# Redesigning a minibinder against a Neisseria adhesin

The target is an adhesin from Neisseria, or possibly one domain of it. The site combines two tyrosines on a helix with loops rich in glycine and arginine.

Target sequence: MIAACATHIPASGFYADESYAKRSEGYDWVGIDIAQIDREHYRVTVNSRSDTNRPTCSGNFTARVVGRDTLQVDSEQGPFQLVFGKDSLTIDSEEDDRILYYFCRGGASLIGEYHKFR

The binder has 91 residues and meets the site with four strands and nearby loops.

Starting sequence: MYLLKLKLPSGAYFTASIKDGEVEVMIRKDGKVEELENAKVEYDEEKKIFYIYFNGKEIKDPKILEELKKEGELVKAKLDEKFYFRLIINQ

Here is the predicted structure of the unmutated complex.
Amino acid sequence: MIAACATHIPASGFYADESYAKRSEGYDWVGIDIAQIDREHYRVTVNSRSDTNRPTCSGNFTARVVGRDTLQVDSEQGPFQLVFGKDSLTIDSEEDDRILYYFCRGGASLIGEYHKFR
Amino acid sequence: MYLLKLKLPSGAYFTASIKDGEVEVMIRKDGKVEELENAKVEYDEEKKIFYIYFNGKEIKDPKILEELKKEGELVKAKLDEKFYFRLIINQ
């Protein structure tokens, strides 16, 4: 039985791209931590591999609930969204992809699907 | 911010970003990334071309170097198509 609640967004979780499983082999990965602050707000933390002095992607944001399955970050570079599935989330921006490259180095981006590990 | 994302015939990517006056250049292959730490950029405002200078010795794989020489002559920027990149590869 899956409870039909007001949102489909977990109170906390860690999601990562497919490279995360191979992190011990030096693969470049991005992970997304979420933690609920209150009914309508989440802390969203972007991590990437930690074996270098300069992480590929990074960020620490406050997001707000804007739908049953959707968080929006209103960053200083513009808005972007986290859209949650059963065991995944997808990061995209309705307005401008440029925002999602800004928080990463050397042409990496936050765009894409992240699978739940925790 | 300006972005180059050049896919090479071998499947590798040559990527560069220019953000807050800083250029960062990377080669991405098979899920792994290597940074070109000594790359320099110069901007031609009239032509809207970013010239990226680096030493070919920083490219470990000679196949990738050969591809860069062919594919890097003039490449449209990814996020703003008014701008271009050109690679200037020194020995």

Each mutant is built on the best design so far, the incumbent, and compared with it. All substitutions are in the binder. The structures and effects on binding come from computation, not experiment.

## Mutant 1

Thr15 to His, Glu24 to Tyr and Asp30 to Tyr come together. Thr15 and Glu24 hydrogen-bond to the target's Gly106 backbone, Glu24 also pairs with its Arg54 and Arg105, and Asp30 grazes its Tyr27.

The mutant ranks far worse and cannot be placed reliably. Larger rings may crowd the target's loops, but no single substitution can be blamed.

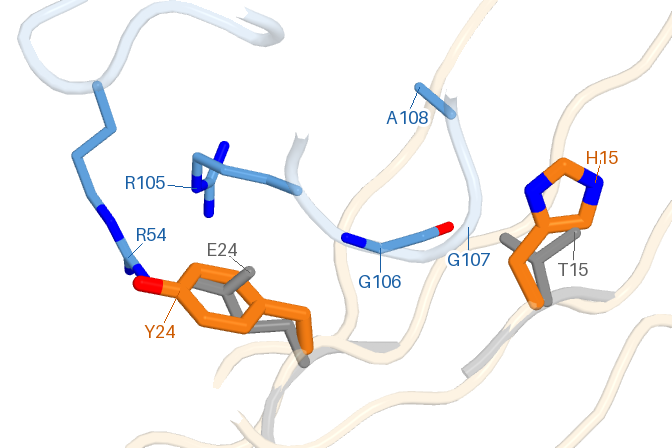
Glu24 to Tyr and Thr15 to His, overlaid on the incumbent's pose near target Arg54, Arg105 and Gly106, with old side chains gray, new ones orange and target residues blue. Throughout, dashed lines are the polar contacts of just the one model drawn; the text follows the consensus of the predictions, so the two can differ.

## Mutant 2

Next are Ser17 to Phe, Lys19 to Leu and Glu35 to Met. Ser17 bonds to the target backbone at Gly106, and Lys19 at Tyr102 and Cys104. Glu35 forms salt bridges with target Arg54 and Arg105.

The set is predicted to be severely damaging, and no dependable complex emerges. The likely reason is that hydrophobic side chains cannot supply these polar interactions.

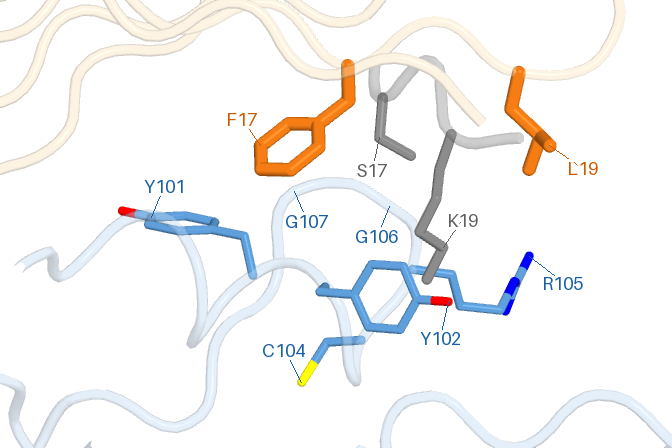
Ser17 to Phe and Lys19 to Leu beside target Tyr102, Cys104 and Gly106.

## Mutant 3

Glu35 to Ala alone changes a partner of target Arg54 and Arg105.

It ranks worse. Alanine makes no lasting contact, while binder Thr15 gains packing on target Gly107 and binder Ser17 loses its packing on Gly106. The acid's pairing with the arginines appears to matter.

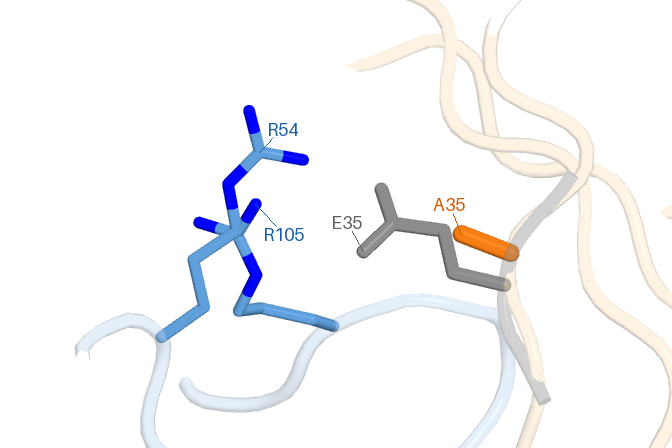
Glu35 to Ala with target Arg54 and Arg105.

## Mutant 4

Glu45 to Lys reverses the charge of a loop residue with no persistent target contact.

This is predicted to diminish binding sharply, leaving the binder's placement uncertain. Direct contacts do not explain it, though added positive charge may suit an arginine-rich site poorly.

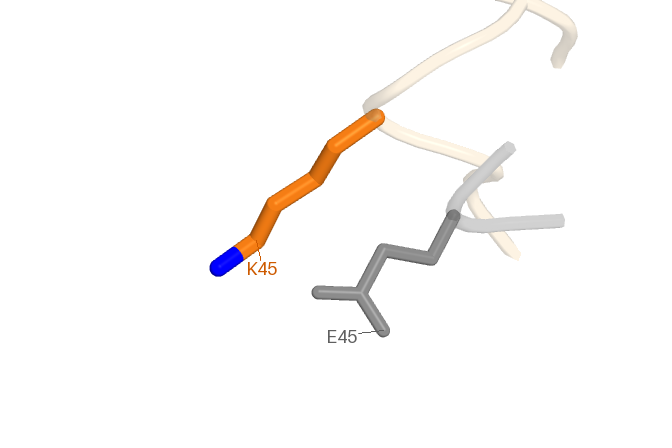
Glu45 to Lys on the incumbent's pose, with no target residue near enough to draw.

## Mutant 5

Leu3 to Trp is paired with Asp80 to Gln. Leu3 rests against target Tyr101 and Gly107, and Asp80 only brushes target Arg98.

The pair ranks far lower, with no trustworthy binding mode. Tryptophan may be too large for this space, although the lost acid could also contribute.

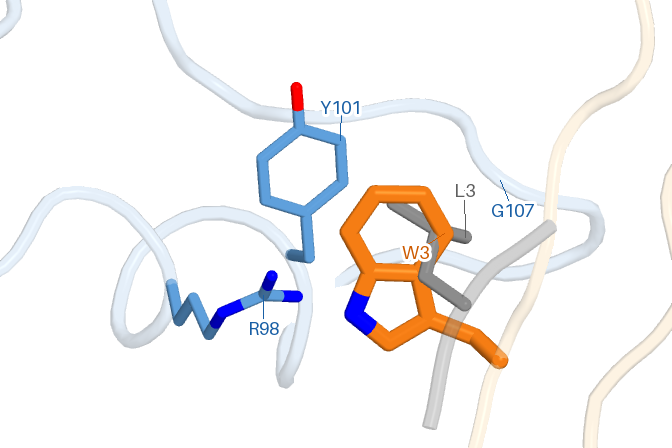
Leu3 to Trp among target Arg98, Tyr101 and Gly107.

## Mutant 6

Met1 to Phe replaces a flexible side chain lying against target Tyr101 and Tyr102.

The mutant ranks lower. Phenylalanine still meets both tyrosines, but other binder contacts shift: Lys5 and Thr15 gain contacts at target Gly106 or Gly107, while Leu3 and Ser17 lose theirs. The rigid ring may alter how the sheet sits.

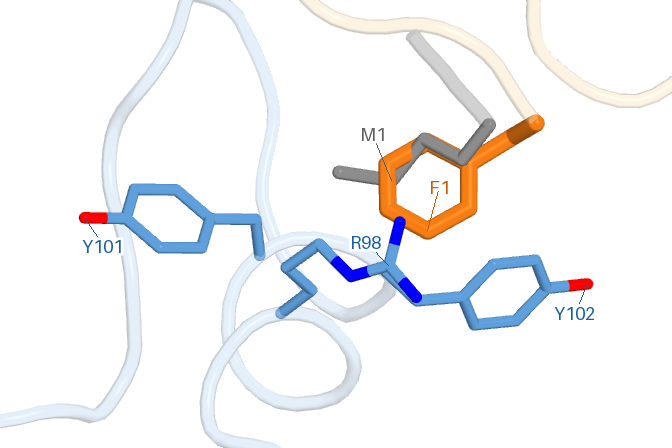
Met1 to Phe with target Arg98, Tyr101 and Tyr102.

## Mutant 7

Here Glu24 to Tyr joins Gly31 to His and Leu79 to Asp. Glu24 engages target Arg54, Arg105 and Gly106, and Gly31 shares a backbone hydrogen bond with target Asp28. Leu79 lies against target Arg98 and Tyr101, its backbone bonding to the arginine.

Predicted binding is greatly diminished. Tyr24 touches the arginines without salt bridges, His31 keeps the backbone bond and adds target Tyr27, and Asp79 disengages. The losses at 24 and 79 are plausible causes.

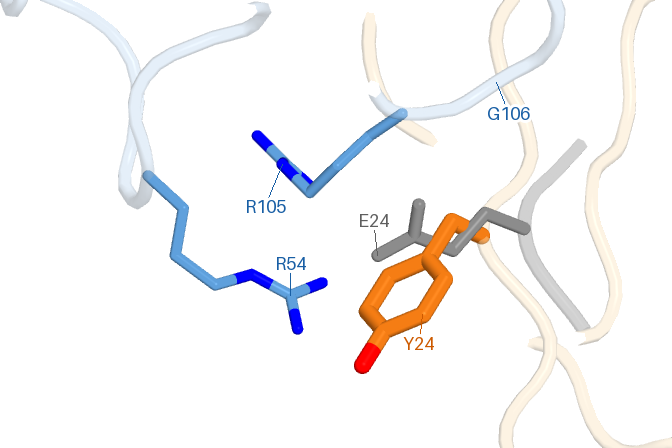
Glu24 to Tyr facing target Arg54, Arg105 and Gly106.

## Mutant 8

Thr15 to Asn and Glu24 to Asn alter two partners of the target's Gly106 backbone, the glutamate also bridging to target Arg54 and Arg105.

This ranks better and becomes the incumbent. Asn24 hydrogen-bonds to target Arg105 and leans on it, Asn15 scarcely reaches the target, and binder Lys32 gains a bond to the target's Glu25 backbone. With salt bridges lost, the contacts do not readily explain the gain; perhaps a shorter polar residue fits better at 24.

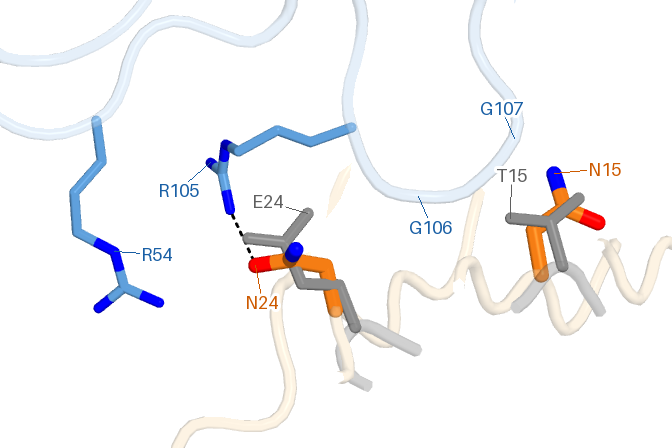
Glu24 to Asn and Thr15 to Asn near target Arg54, Arg105, Gly106 and Gly107.

## Mutant 9

Met1 to Leu, Met26 to Trp and Leu79 to Asn change three packing residues. On the target, Met1 covers Tyr101 and Tyr102, Met26 covers Arg105 and Gly106, and Leu79 covers Arg98 and Tyr101.

The combination ranks far worse and yields no reliable complex. Losing hydrophobic surface at 79 is one possible cause, but the effects cannot be separated.

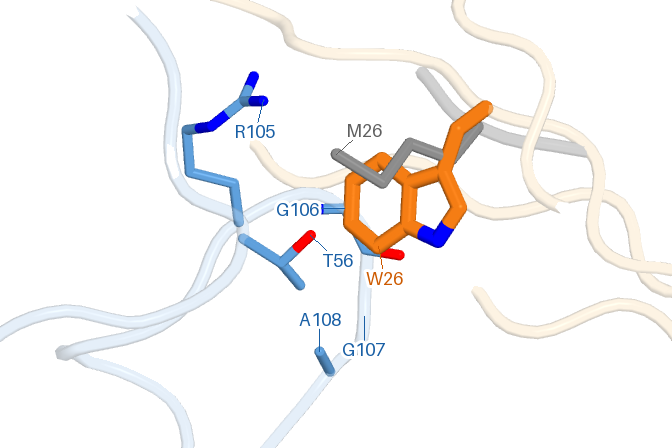
Met26 to Trp on the incumbent's pose, near target Thr56, Arg105 and Gly106.

## Mutant 10

The substitutions are Arg28 to Phe, Asp30 to Gly and Val33 to Ile. Binder Arg28 forms a salt bridge with target Asp28, which Val33 also touches. The Asp30 backbone bonds to target Tyr27.

Together they are predicted to be very damaging, and the docking is uncertain. The missing salt bridge or a more flexible binder loop could be responsible.

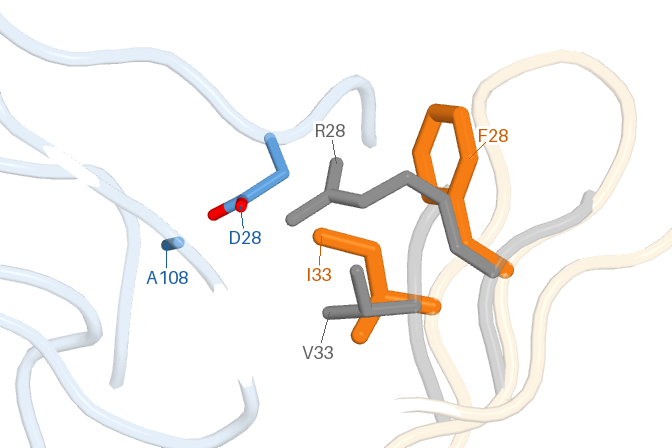
Arg28 to Phe and Val33 to Ile on the incumbent's pose, with target Asp28 and Ala108.

## Mutant 11

Met26 to Trp now accompanies Leu79 to Val. The methionine sits on target Arg105 and Gly106, the leucine on target Arg98 and Tyr101.

This mutant ranks much lower, without a credible placement. Valine may lack leucine's reach, or tryptophan may fit poorly among its present neighbours.

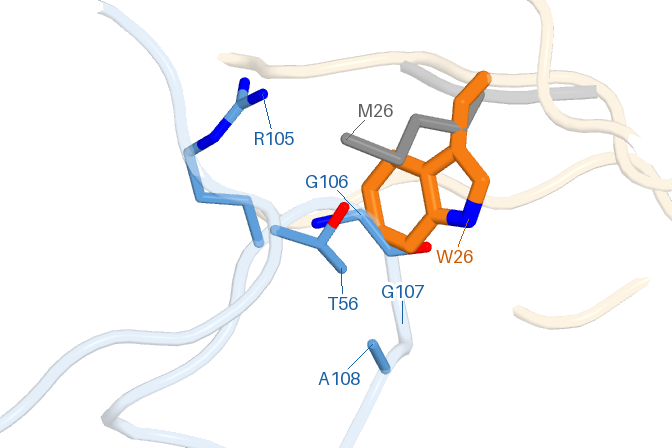
Met26 to Trp overlaid on the incumbent's pose beside target Thr56 and Arg105 through Ala108.

## Mutant 12

Leu3 to Ile moves the branch point of a side chain that, in the incumbent, touches only target Tyr101.

The substitution is predicted to boost binding and is carried forward. Ile3 reaches target Gly107 as well as Tyr101. Binder Lys5 gains a bond to the Gly107 backbone, and Ser17 again nestles against target Gly106. Beta branching suits a strand and may seat this one more snugly.

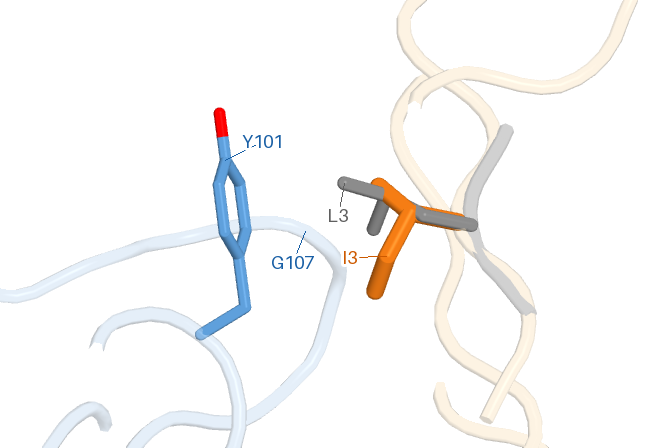
Leu3 to Ile with target Tyr101 and Gly107.

## Mutant 13

Ala16 to Ser comes with Asn24 to Leu. Ala16 skims target Gly106 and Gly107, while Asn24 now simply rests on target Arg105.

The pair ranks far worse, and its interface cannot be modelled with confidence. Position 24 may need a polar group near the arginine, though the serine is not excluded as a cause.

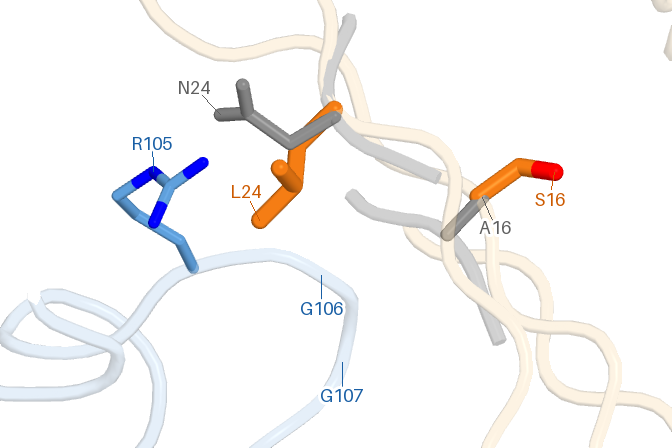
Asn24 to Leu and Ala16 to Ser on the incumbent's pose, near target Arg105, Gly106 and Gly107.

## Mutant 14

This mutant combines Gly31 to Asp, Glu35 to Lys and Leu79 to Phe. Gly31 bonds to the target's Asp28 backbone, Glu35 pairs with its Arg54 and Arg105, and Leu79 contacts its Arg98 and Tyr101.

Binding is predicted to diminish steeply, with no convincing complex. Lysine facing two arginines is a likely culprit, since even alanine at 35 ranks worse, but the other substitutions may contribute.

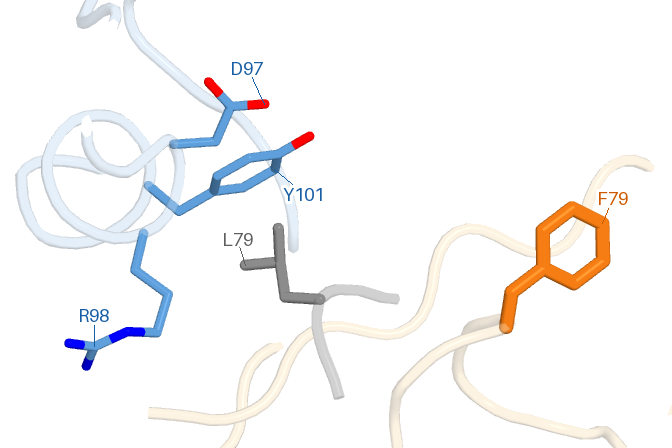
Leu79 to Phe on the incumbent's pose, by target Asp97, Arg98 and Tyr101.

## Mutant 15

Lys5 to Gln, Ser17 to Gln and Gly31 to Asn change residues that bond to the target backbone, at Gly107, Gly106 and Asp28 respectively.

The set is predicted to be tolerated, ranking about the same, so the incumbent stays. Those bonds persist, Gln17 adds bonds to the target backbone at Tyr101 and Cys104, and Asn31 touches target Tyr27. Binder Asp30 loses its bond to that tyrosine, so gains and losses may cancel.

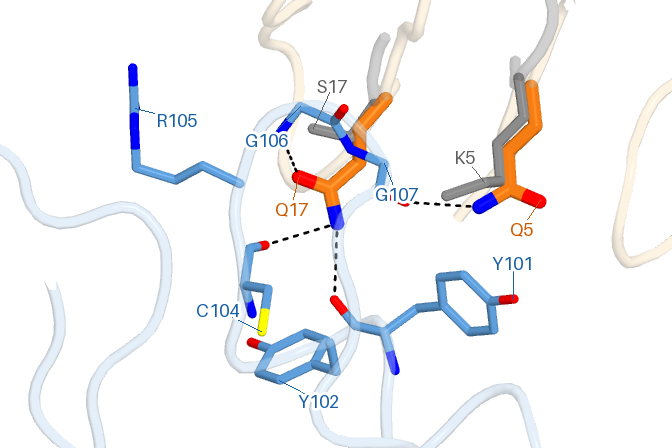
Ser17 to Gln and Lys5 to Gln with target Tyr101, Cys104, Gly106 and Gly107.

## Mutant 16

Lys5 to Gln is combined with Glu37 to Ile and Leu79 to His. Lys5 bonds to target Gly107, Glu37 lies just within reach of target Arg54, and Leu79 leans on target Arg98 and Tyr101.

It ranks far lower. Yet Gln5 retains its bond, and His79 keeps the packing while adding bonds to target Asp97 and Arg98. Binder Asp30 again releases target Tyr27. These contacts explain little; losing an acid or partly burying a polar ring may be costly.

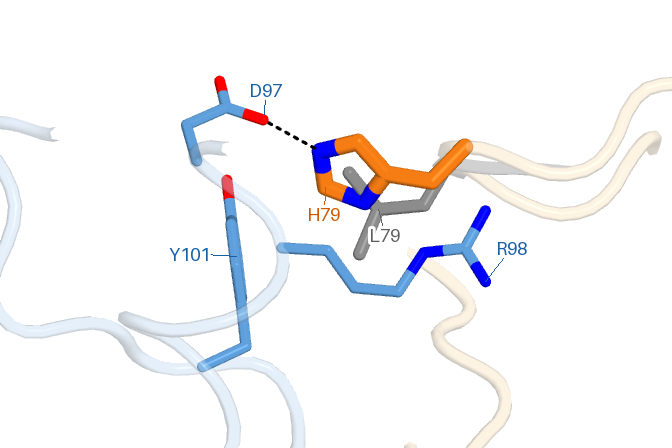
Leu79 to His beside target Asp97, Arg98 and Tyr101.

## Mutant 17

The same positions take Lys5 to Glu, Glu37 to Ser and Leu79 to Ile. Their target contacts are, in order, the Gly107 bond, a glancing touch on Arg54, and packing against Arg98 and Tyr101.

These are predicted to be strongly damaging. Neither Glu5 nor Ser37 holds a contact, while Ile79 keeps both partners. Glutamate's inability to donate a hydrogen bond may matter, as may losing the acid at 37 or leucine's shape.

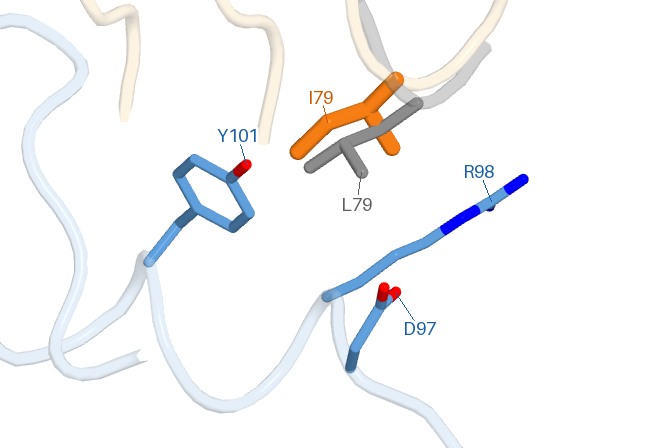
Leu79 to Ile with target Asp97, Arg98 and Tyr101.

## Mutant 18

Asn15 to Thr, Ser17 to Gln and Met26 to Trp surround target Gly106. Asn15 grazes it, Ser17 bonds to its backbone, and Met26 lies across it and neighbouring Arg105.

The mutant ranks higher and becomes the incumbent. Thr15 regains its original bond, Gln17 bonds to the target backbone at Tyr101, Cys104, Gly106 and Gly107, and Trp26 extends the packing to target Thr56. Binder Lys5 loses its bond. The three may cooperate, though none is tested alone. Tryptophan can evidently fit here, which casts suspicion on the Leu79 substitutions in mutants 9 and 11.

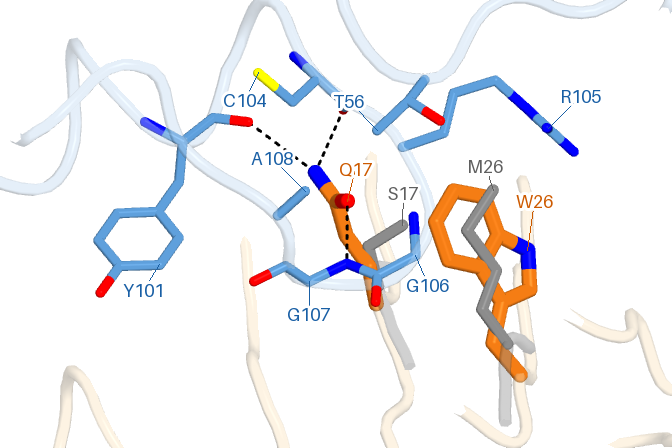
Ser17 to Gln and Met26 to Trp with target Thr56, Tyr101 and Cys104 through Ala108.

## The resulting design

Mutant 18 is the best overall and ranks far better than the start, with a confidently predicted interface. It carries Leu3 to Ile, Ser17 to Gln, Glu24 to Asn and Met26 to Trp, with position 15 back at threonine.

Final sequence: MYILKLKLPSGAYFTAQIKDGEVNVWIRKDGKVEELENAKVEYDEEKKIFYIYFNGKEIKDPKILEELKKEGELVKAKLDEKFYFRLIINQ

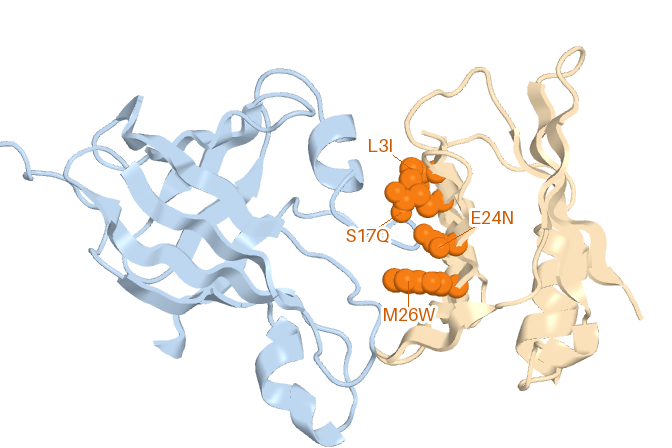
The whole final complex, with the target pale blue, the binder pale orange and side chains that differ from the start as orange spheres.

## What this target wants from a binder

The predictions favor hydrogen-bond donors facing the target's exposed backbone from Tyr101 to Gly107, supplied here by binder Thr15, Gln17 and Lys19. Around them they favor well-fitted hydrophobic side chains: flexible Met1 and branched Ile3 against target Tyr101, broad Trp26 over target Thr56 and Arg105, and Leu79 against target Arg98 and Tyr101.

They also favor complementary charge. Binder Glu35 pairs with target Arg54 and Arg105, binder Glu37 with Arg54 in the final model, and binder Arg28 with target Asp28. At position 24, a compact, neutral asparagine serves.

The clearest things to avoid, each tested alone, are removing the acid at 35, reversing the charge at 45 and placing phenylalanine at 1. Tryptophan at 3, tyrosine or leucine at 24, and every replacement tried for Leu79 occur only in mutants that rank far worse, though always alongside other substitutions. Extra contacts alone do not guarantee stronger predicted binding.